The target is a bacterial 4Fe-4S ferredoxin: MDTKVTKRLVLSFPPYVVDKPVIYKLAKEFNLEFNIIKAKVSPKKEGVLIMELSGDPKDFEKGIEYLTASGVNVKPFSKQISLHKDKCVDCGLCIPYCPTGALFEDKETKEVIFQCDKCVACEACVKVCPYGAMEVEW

The starting nanobody, numbered sequentially along its chain: QVQLQESGGGLVQAGGSLRLSCAASAAIFNLGRMGWYRQAPGKERAAAAAAFDDGDTIAADSVKGRFTISRDNAKNTVYLQMNSLKPEDTAVYYCAAYEPLAPLPAYWGQGTQVTVSS

In silico complex, binder last:
């Protein structure tokens, strides 16, 4: 009876699409509701939008195809943590806060190592790093 | 066990036509949403057209009016009719299928080469 679906998506807009009015048609032509969670948009640069999209399953699939056919790259929302080695000073402050052991010290090089496949994206390391070397990626 | 198999690619002169076929297993075809992607030399794979089990279709702006996607439900087959072909349509064409509600295809064919000479 109730078939409404709700999913979070990451939309990437290439420069040639970023200033085109594509989002409004999700509501007008596909009868979809959307809520913008986060946006990073600049003129002449790739835009990124995290959007919560809701509606009938068939309309949802057609809305996604419409976005893709318009040149928008669409993927599921997936939060990831990354270690930026260019900012990292290998101080090890983050290691005791990692609940899964995804962060550890290489015993030979004394470098901080991040195994993203063990990470559960809790963001504790992001909060504790004074150099901003641990970042959230979407 | 091949789940998606493309055929019909080849060499064709600009302005010509070509019809691609994609035979799917019943399980894959019955997921309902299938499409064609293409990858030109040196470029990322891009969506060309998609078809839904209710008869609706969507085509990329670059091929609207020239490419028509269709379904034959009796044969579990999706076609891509390509008319008014241009050299820039030269690419490997992939048949693709989606899990329900997925934004990206989960199933891919091996691809078929289409070459459009000037």
């Amino acid at each position: 009876m109730d078939t409404k679906v709700t999913k979070r998506l990451v939309l990437s807009f290439p420069p040639y699409v970023v200033d085109k009015p594509v989002i409004y048609k999700l509501a007008k032509e596909f009868n979809l509701e959307f809520n913008i969670i986060k946006a990073k948009v600049s003129p002449k640069k790739e835009g990124v939008l995290i959007m919560e999209l809701s509606g009938d399953p068939k309309d949802f699939e057609k809305g996604i195809e419409y976005l893709t056919a318009s040149g928008v790259n669409v993927k599921p929302f997936s939060k990831q943590i990354s270690l930026h080695k260019d900012k990292c000073v290998d101080c090890g402050l983050c290691i005791p806060y990692c609940p899964t052991g995804a962060l550890f010290e290489d015993k030979e090089t004394k470098e901080v190592i991040f195994q993203c496949d063990k990470c559960v994206a809790c963001e504790a390391c992001v909060k504790v790093c004074p150099y901003g070397a641990m970042e959230v990626e979407w | 066990q091949v789940q998606l198999q493309e055929s019909g690619g080849g060499l064709v002169q600009a302005g010509g036509s070509l019809r691609l076929s994609c035979a799917a297993s019943a399980a894959i075809f019955n997921l309902g949403r299938m499409g064609w992607y293409r990858q030109a030399p040196g470029k990322e794979r891009a969506a060309a057209a998609a078809a839904f089990d209710d008869g609706d279709t969507i085509a990329a702006d670059s091929v609207k009016g020239r490419f028509t996607i269709s379904r034959d439900n009796a044969k579990n087959t999706v076609y891509l009719q390509m008319n008014s072909l241009k050299p820039e349509d030269t690419a490997v064409y992939y048949c693709a299928a989606y899990e329900p509600l997925a934004p990206l295809p989960a199933y891919w064919g091996q691809g078929t080469q289409v070459t459009v000479s000037s």

All structures and effects described here come from computational prediction, and none has been confirmed by experiment.

## Variant 1: D56S

In the starting design, our first template, D56 of CDR2 packs against the target's K62 and forms a salt bridge with it. With D56S, the modelled interface improves. S56 hydrogen-bonds to K62, while binder P103 loses contact with target I64. Binder D54 already pairs with this lysine, so a second negative charge may be unnecessary. The variant becomes the template.

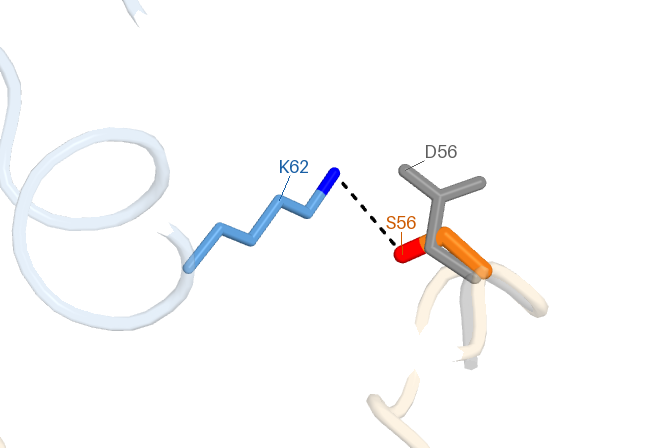
D56S beside target K62, with the old side chain in gray, the new one in orange and target residues in blue. Throughout, dashed lines are the polar contacts of just the one model drawn; the text follows the consensus of the predictions, so the two can differ.

## Variant 2: D54Y, P100Q, L101F, L104I

D54 supplies the remaining salt bridge to target K62. In CDR3, L101 rests on target V5, K7, P57, F60 and E61, while P100 grazes E61 and L104 grazes V74 and P76. Changing all four brings a large predicted loss. No reliable binding pose emerges, so the responsible change cannot be identified.

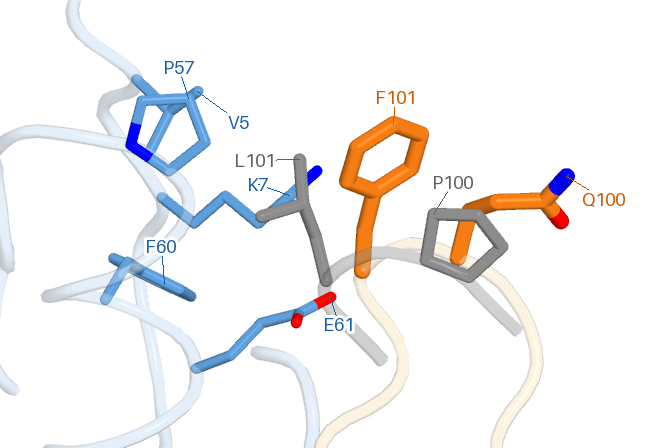
L101F and P100Q overlaid on the template's pose, with target V5, K7, P57, F60 and E61.

## Variant 3: R33W

R33 in CDR1 hydrogen-bonds to the backbone of target E61. Replacing it with tryptophan is predicted to be strongly deleterious. The complex has no dependable pose, leaving it unclear whether the lost polar contact or the bulky ring is the problem on this template.

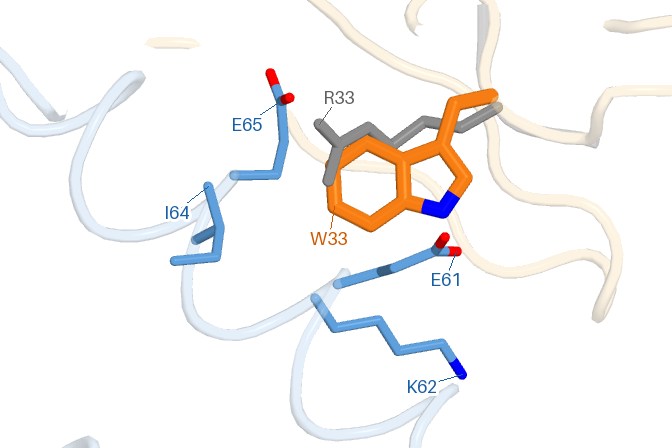
R33W overlaid on the template's pose, near target E61, K62, I64 and E65.

## Variant 4: P103I

P103 in CDR3 lies against V74, K75 and P76 on a target strand. P103I yields a predicted gain and is carried forward. Isoleucine keeps those contacts and also reaches L9, F60 and I64, probably filling a hydrophobic patch between strands and helix better than the compact proline ring. Binder R33 now packs on target E61 and L104 on P76, although L101 loses its packing on K7 and F60.

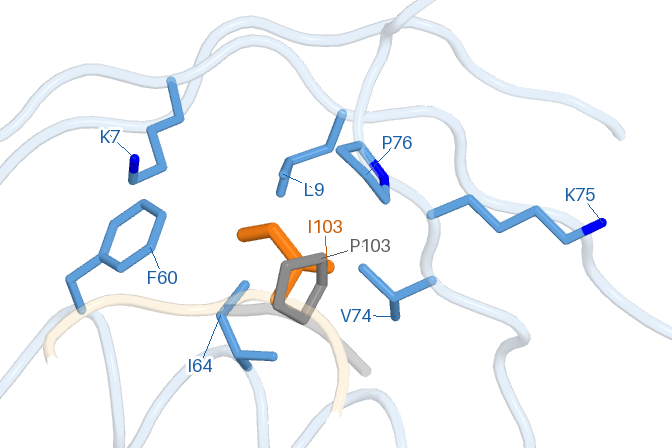
P103I among target L9, F60, I64, V74, K75 and P76.

## Variant 5: F29D, L31F, R33W, D53R

F29 and L31 in CDR1 make no lasting contact with the target. R33 now lies against target E61 and E65, forming a salt bridge with the latter, and D53 in CDR2 pairs with target K58. Together these changes improve the modelled interface, and all four enter the template.

D29 and F31 remain out of contact. W33 covers E61, I64 and E65 on the target helix and hydrogen-bonds to E65, while R53 forms a salt bridge with E61. Binder Y37, A47 and I58 gain contacts with target T68, A69 and F30, respectively, and Y98 loses its hydrogen bond to E65. No single change can take the credit. Since R33W alone was deleterious earlier, its effect seems to depend on context, perhaps on I103 or R53.

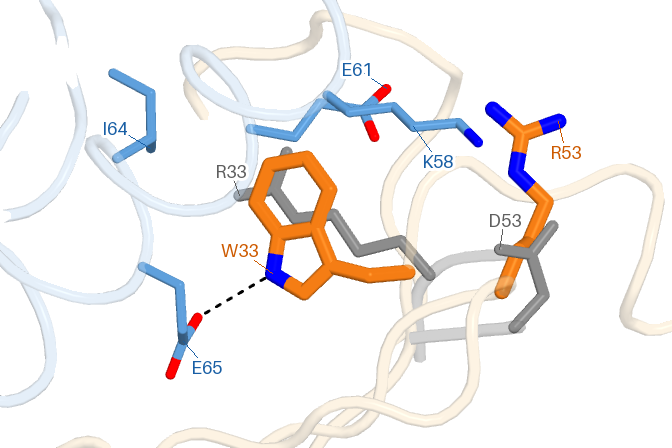
R33W and D53R with target K58, E61, I64 and E65.

## Variant 6: I103N

I103 occupies the patch formed by target L9, F60, I64, V74, K75 and P76. With asparagine in its place, the modelled interface deteriorates sharply. The pose shifts: N103 only brushes the target, and binder W33 slides from E61 and I64 toward T68 and A69. A polar amide is probably a poor match for this largely nonpolar surface.

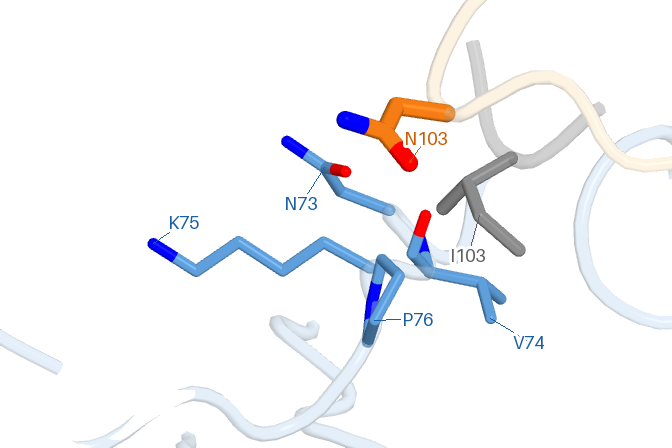
I103N with target N73, V74, K75 and P76, the template overlaid on the new pose.

## Variant 7: G32N, Y98H, I103A, L104G

G32 in CDR1 lightly touches target E61, and Y98 in CDR3 skims E65 and T68. I103 fills the hydrophobic patch, with L104 beside it on target P76. The combination produces a large predicted loss and no reliable pose. Stripping nonpolar bulk from 103 and 104 is a plausible cause, though the other changes may contribute.

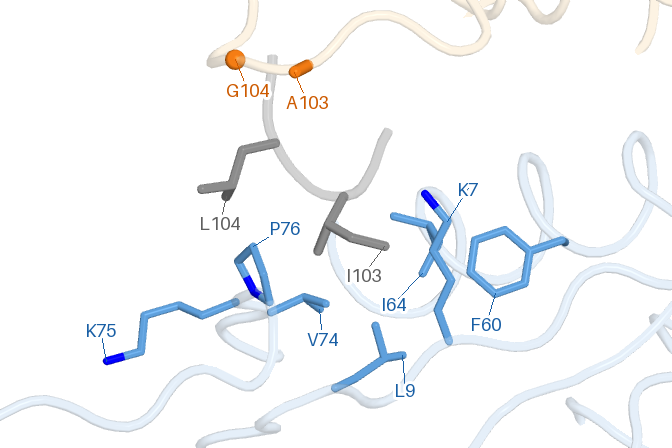
I103A and L104G overlaid on the template's pose, with target L9, F60, I64, V74 and P76.

## Variant 8: W33H

W33 packs on target E61, I64 and E65 and hydrogen-bonds to E65. The smaller histidine is predicted to be deleterious. H33 keeps both kinds of contact with E65 but no longer covers E61 or I64. This suggests that tryptophan's broad ring matters here, beyond its hydrogen bond.

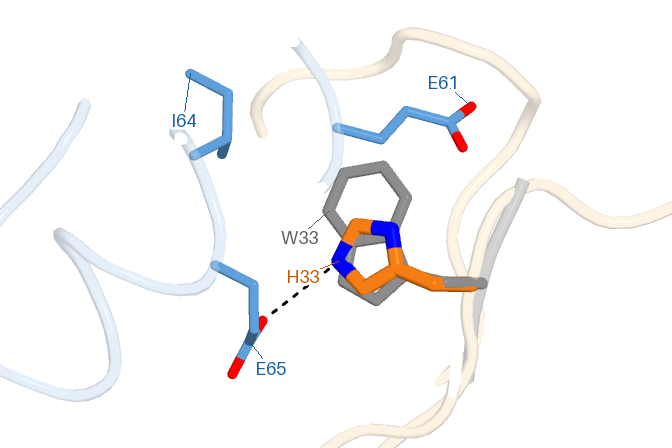
W33H against target E61, I64 and E65.

## Variant 9: D29F, W33R, P100E, A102G

This variant restores the original residues at 29, which has no steady target contact, and 33, which spans the target helix. It also changes P100 and A102, which graze target E61 and I64, respectively. The result is a predicted loss. R33 forms a salt bridge with E65 but leaves E61 and I64, while E100 and G102 only brush E61. Reduced coverage of the helix would fit the histidine result, although it is not isolated here.

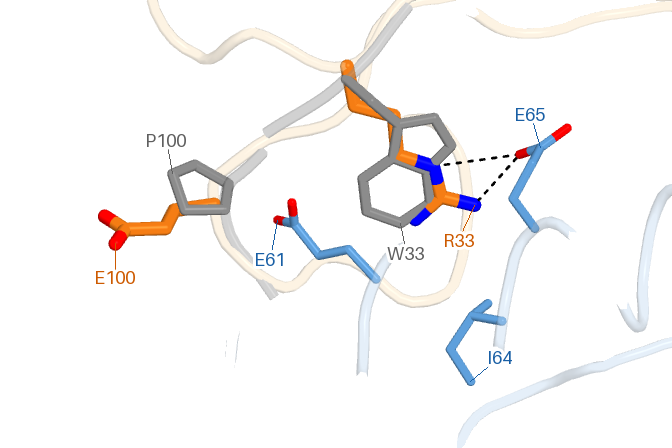
W33R and P100E near target E61, I64 and E65.

## Variant 10: I103D

Aspartate replaces the isoleucine that sits among target L9, F60, I64 and V74. The predicted loss is large, and no credible pose remains. Burying a carboxylate against nonpolar side chains means shedding its water with little in return, which likely explains the result.

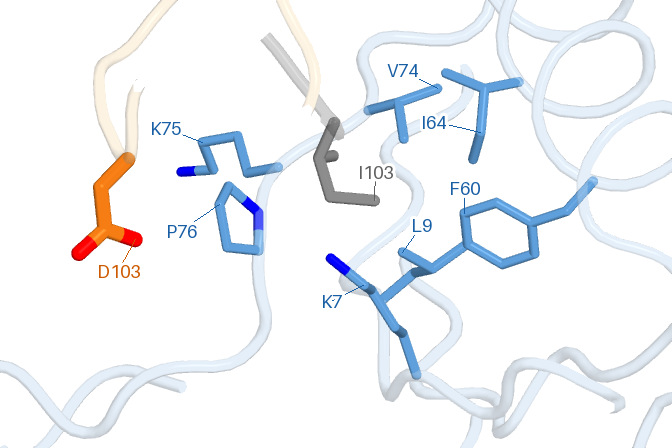
I103D overlaid on the template's pose, with target L9, F60, I64 and V74.

## Variant 11: F52N

F52 in CDR2 lies across target E61, K62 and E65. F52N makes the modelled interface deteriorate. N52 hydrogen-bonds to E61 but gives up the ring's packing, and binder W33 loses its contact with I64 and its hydrogen bond to E65. Even charged side chains have nonpolar stems, and an aromatic ring appears to use them better than a small amide does.

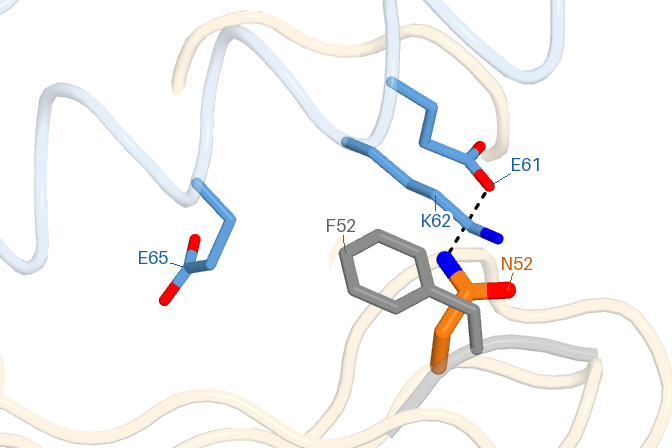
F52N beside target E61, K62 and E65.

## Variant 12: R53S, D54W, L101Q, I103F

R53 and D54 form salt bridges with target E61 and K62. L101 packs on target V5, P57 and E61, with backbone hydrogen bonds to K7 and E61, and I103 fills the hydrophobic patch. This set is predicted to be strongly deleterious.

The pose shifts, leaving S53 and Q101 without steady contacts. W54 packs on target F30, K62 and E65, while F103 keeps L9 and V74 through P76 but misses F60 and I64. The lost salt bridges and the larger rings could all contribute.

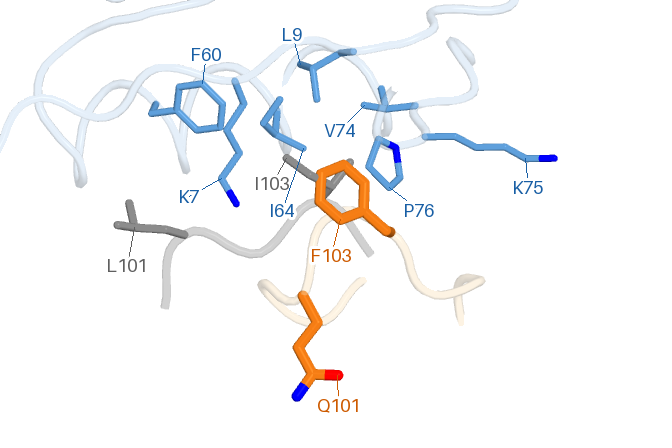
I103F and L101Q with target K7, L9, F60, I64, V74 and P76.

## Variant 13: L104I

L104 rests on target P76. Swapping it for its isomer is predicted to be neutral, so the template keeps leucine. I104 makes only glancing contact with V74, K75 and P76, suggesting that precise shape matters little at this edge of the interface.

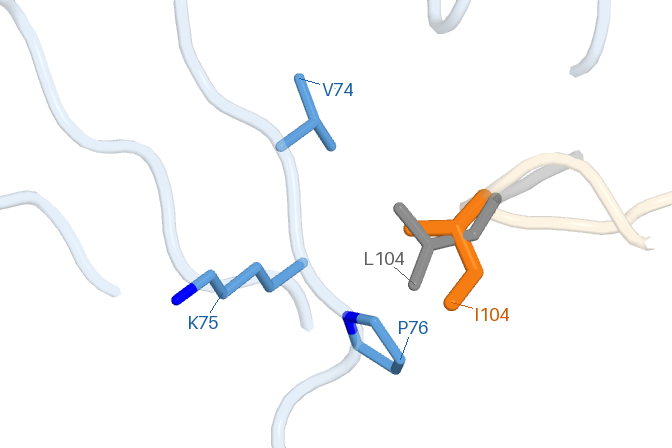
L104I next to target V74, K75 and P76.

## Variant 14: W33R, P100S, L101G, I103L

Here the changes affect W33 on the target helix, P100 at the margin of target E61, L101 on V5, P57 and E61, and I103 in the hydrophobic patch. The modelled interface deteriorates. R33 again contacts E65 without covering E61 or I64. G101 retains the backbone hydrogen bonds but loses the packing, and L103 stays in the patch, gaining K7 and losing V74 and K75. Thinner packing overall may be responsible.

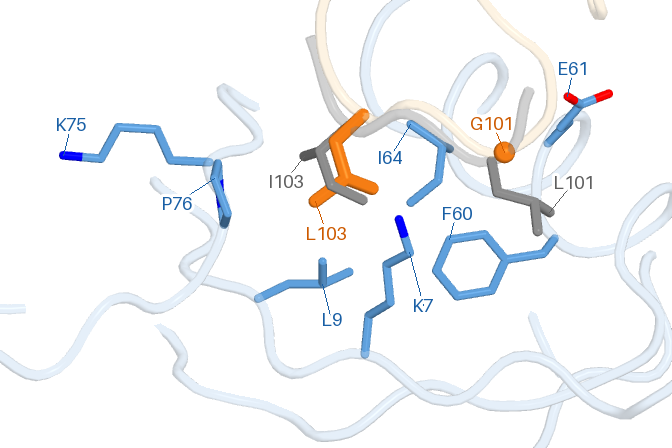
I103L and L101G with target K7, L9, F60, E61, I64 and P76.

## Variant 15: I103P

This change returns the starting proline to the position where isoleucine reaches target L9, F60 and I64. A large predicted loss follows, with no trustworthy pose. Proline did support a pose in the starting design, so the present template may rely more heavily on isoleucine's reach. That would also fit the result of R33W alongside P103 in variant 3.

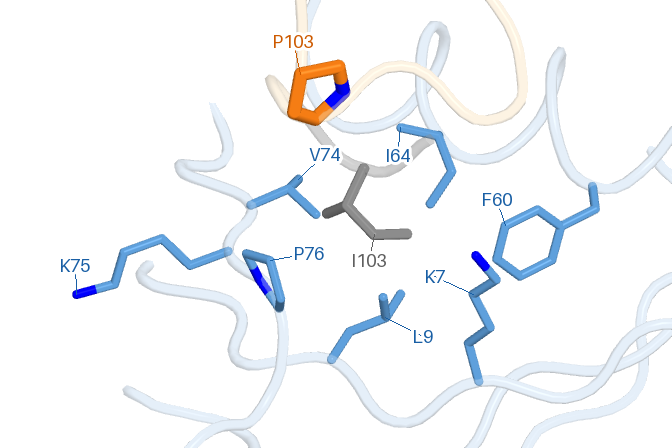
I103P overlaid on the template's pose, with target L9, F60, I64, V74 and P76.

## Variant 16: S56A

S56 hydrogen-bonds to target K62 through a side chain just one hydroxyl larger than alanine. S56A leaves the modelled interface essentially unchanged, and serine stays. A56 hardly contacts K62, so the hydrogen bond seems dispensable. The gain in variant 1 may have come mainly from removing aspartate.

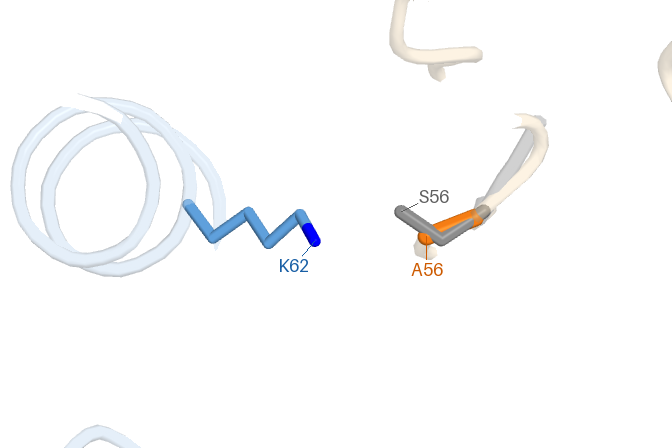
S56A beside target K62.

## Variant 17: L101N

The side chain of L101 touches target V5, P57 and E61, and its backbone bonds to K7 and E61. Asparagine here is predicted to be neutral and is not adopted. N101 packs only on V5 but preserves the backbone hydrogen bonds, which may matter more than a hydrophobic side chain at this position.

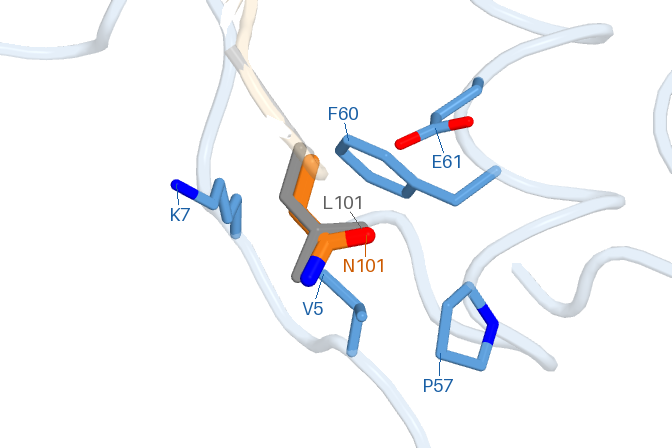
L101N among target V5, K7, P57, F60 and E61.

## Variant 18: W33F, L101G, A102G, I103L

W33 packs on the target helix and hydrogen-bonds to E65. L101 lies on target V5, P57 and E61, A102 grazes I64, and I103 occupies the hydrophobic patch. Changing them together is predicted to be strongly deleterious, and no reliable pose is found. Phenylalanine cannot donate tryptophan's hydrogen bond, and adjacent glycines may loosen CDR3, but these effects cannot be separated.

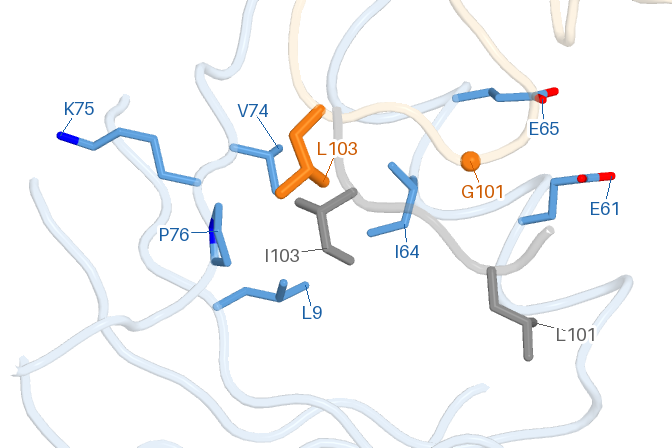
I103L and L101G overlaid on the template's pose, with target L9, E61, I64, V74 and P76.

## The resulting design

The best design is variant 5, carrying F29D, L31F, R33W, D53R, D56S and P103I. It shows a large predicted gain over the start, and its modelled interface is of moderate confidence.

Its sequence is: QVQLQESGGGLVQAGGSLRLSCAASAAIDNFGWMGWYRQAPGKERAAAAAAFRDGSTIAADSVKGRFTISRDNAKNTVYLQMNSLKPEDTAVYYCAAYEPLAILPAYWGQGTQVTVSS

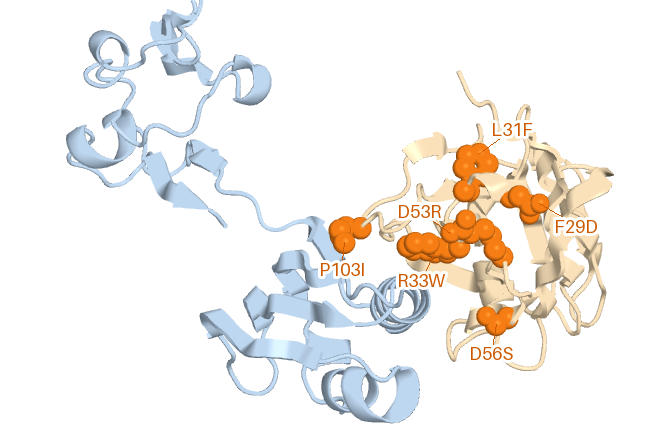
The final complex, with the target in pale blue, the binder in pale orange and side chains that differ from the start as orange spheres.

## What this target wants

Most clearly, the predictions favor an aliphatic side chain at binder position 103, with isoleucine reaching target L9, F60, I64 and V74 through P76. Asparagine, aspartate and proline are best avoided there.

On the target helix, they favor broad aromatic packing: F52 across E61, K62 and E65, and W33 across E61, I64 and E65. Smaller polar replacements keep or make a hydrogen bond yet bring a predicted loss. W33 is favored only in context, here alongside I103 and the other changes of variant 5.

Binder R53 and D54 complement target E61 and K62, though neither was changed alone. At 56, a small uncharged residue is preferred to aspartate. Position 101 tolerates asparagine with its backbone hydrogen bonds intact, and 104 accepts leucine or isoleucine, so the predictions leave more freedom at these positions than at 33, 52 and 103.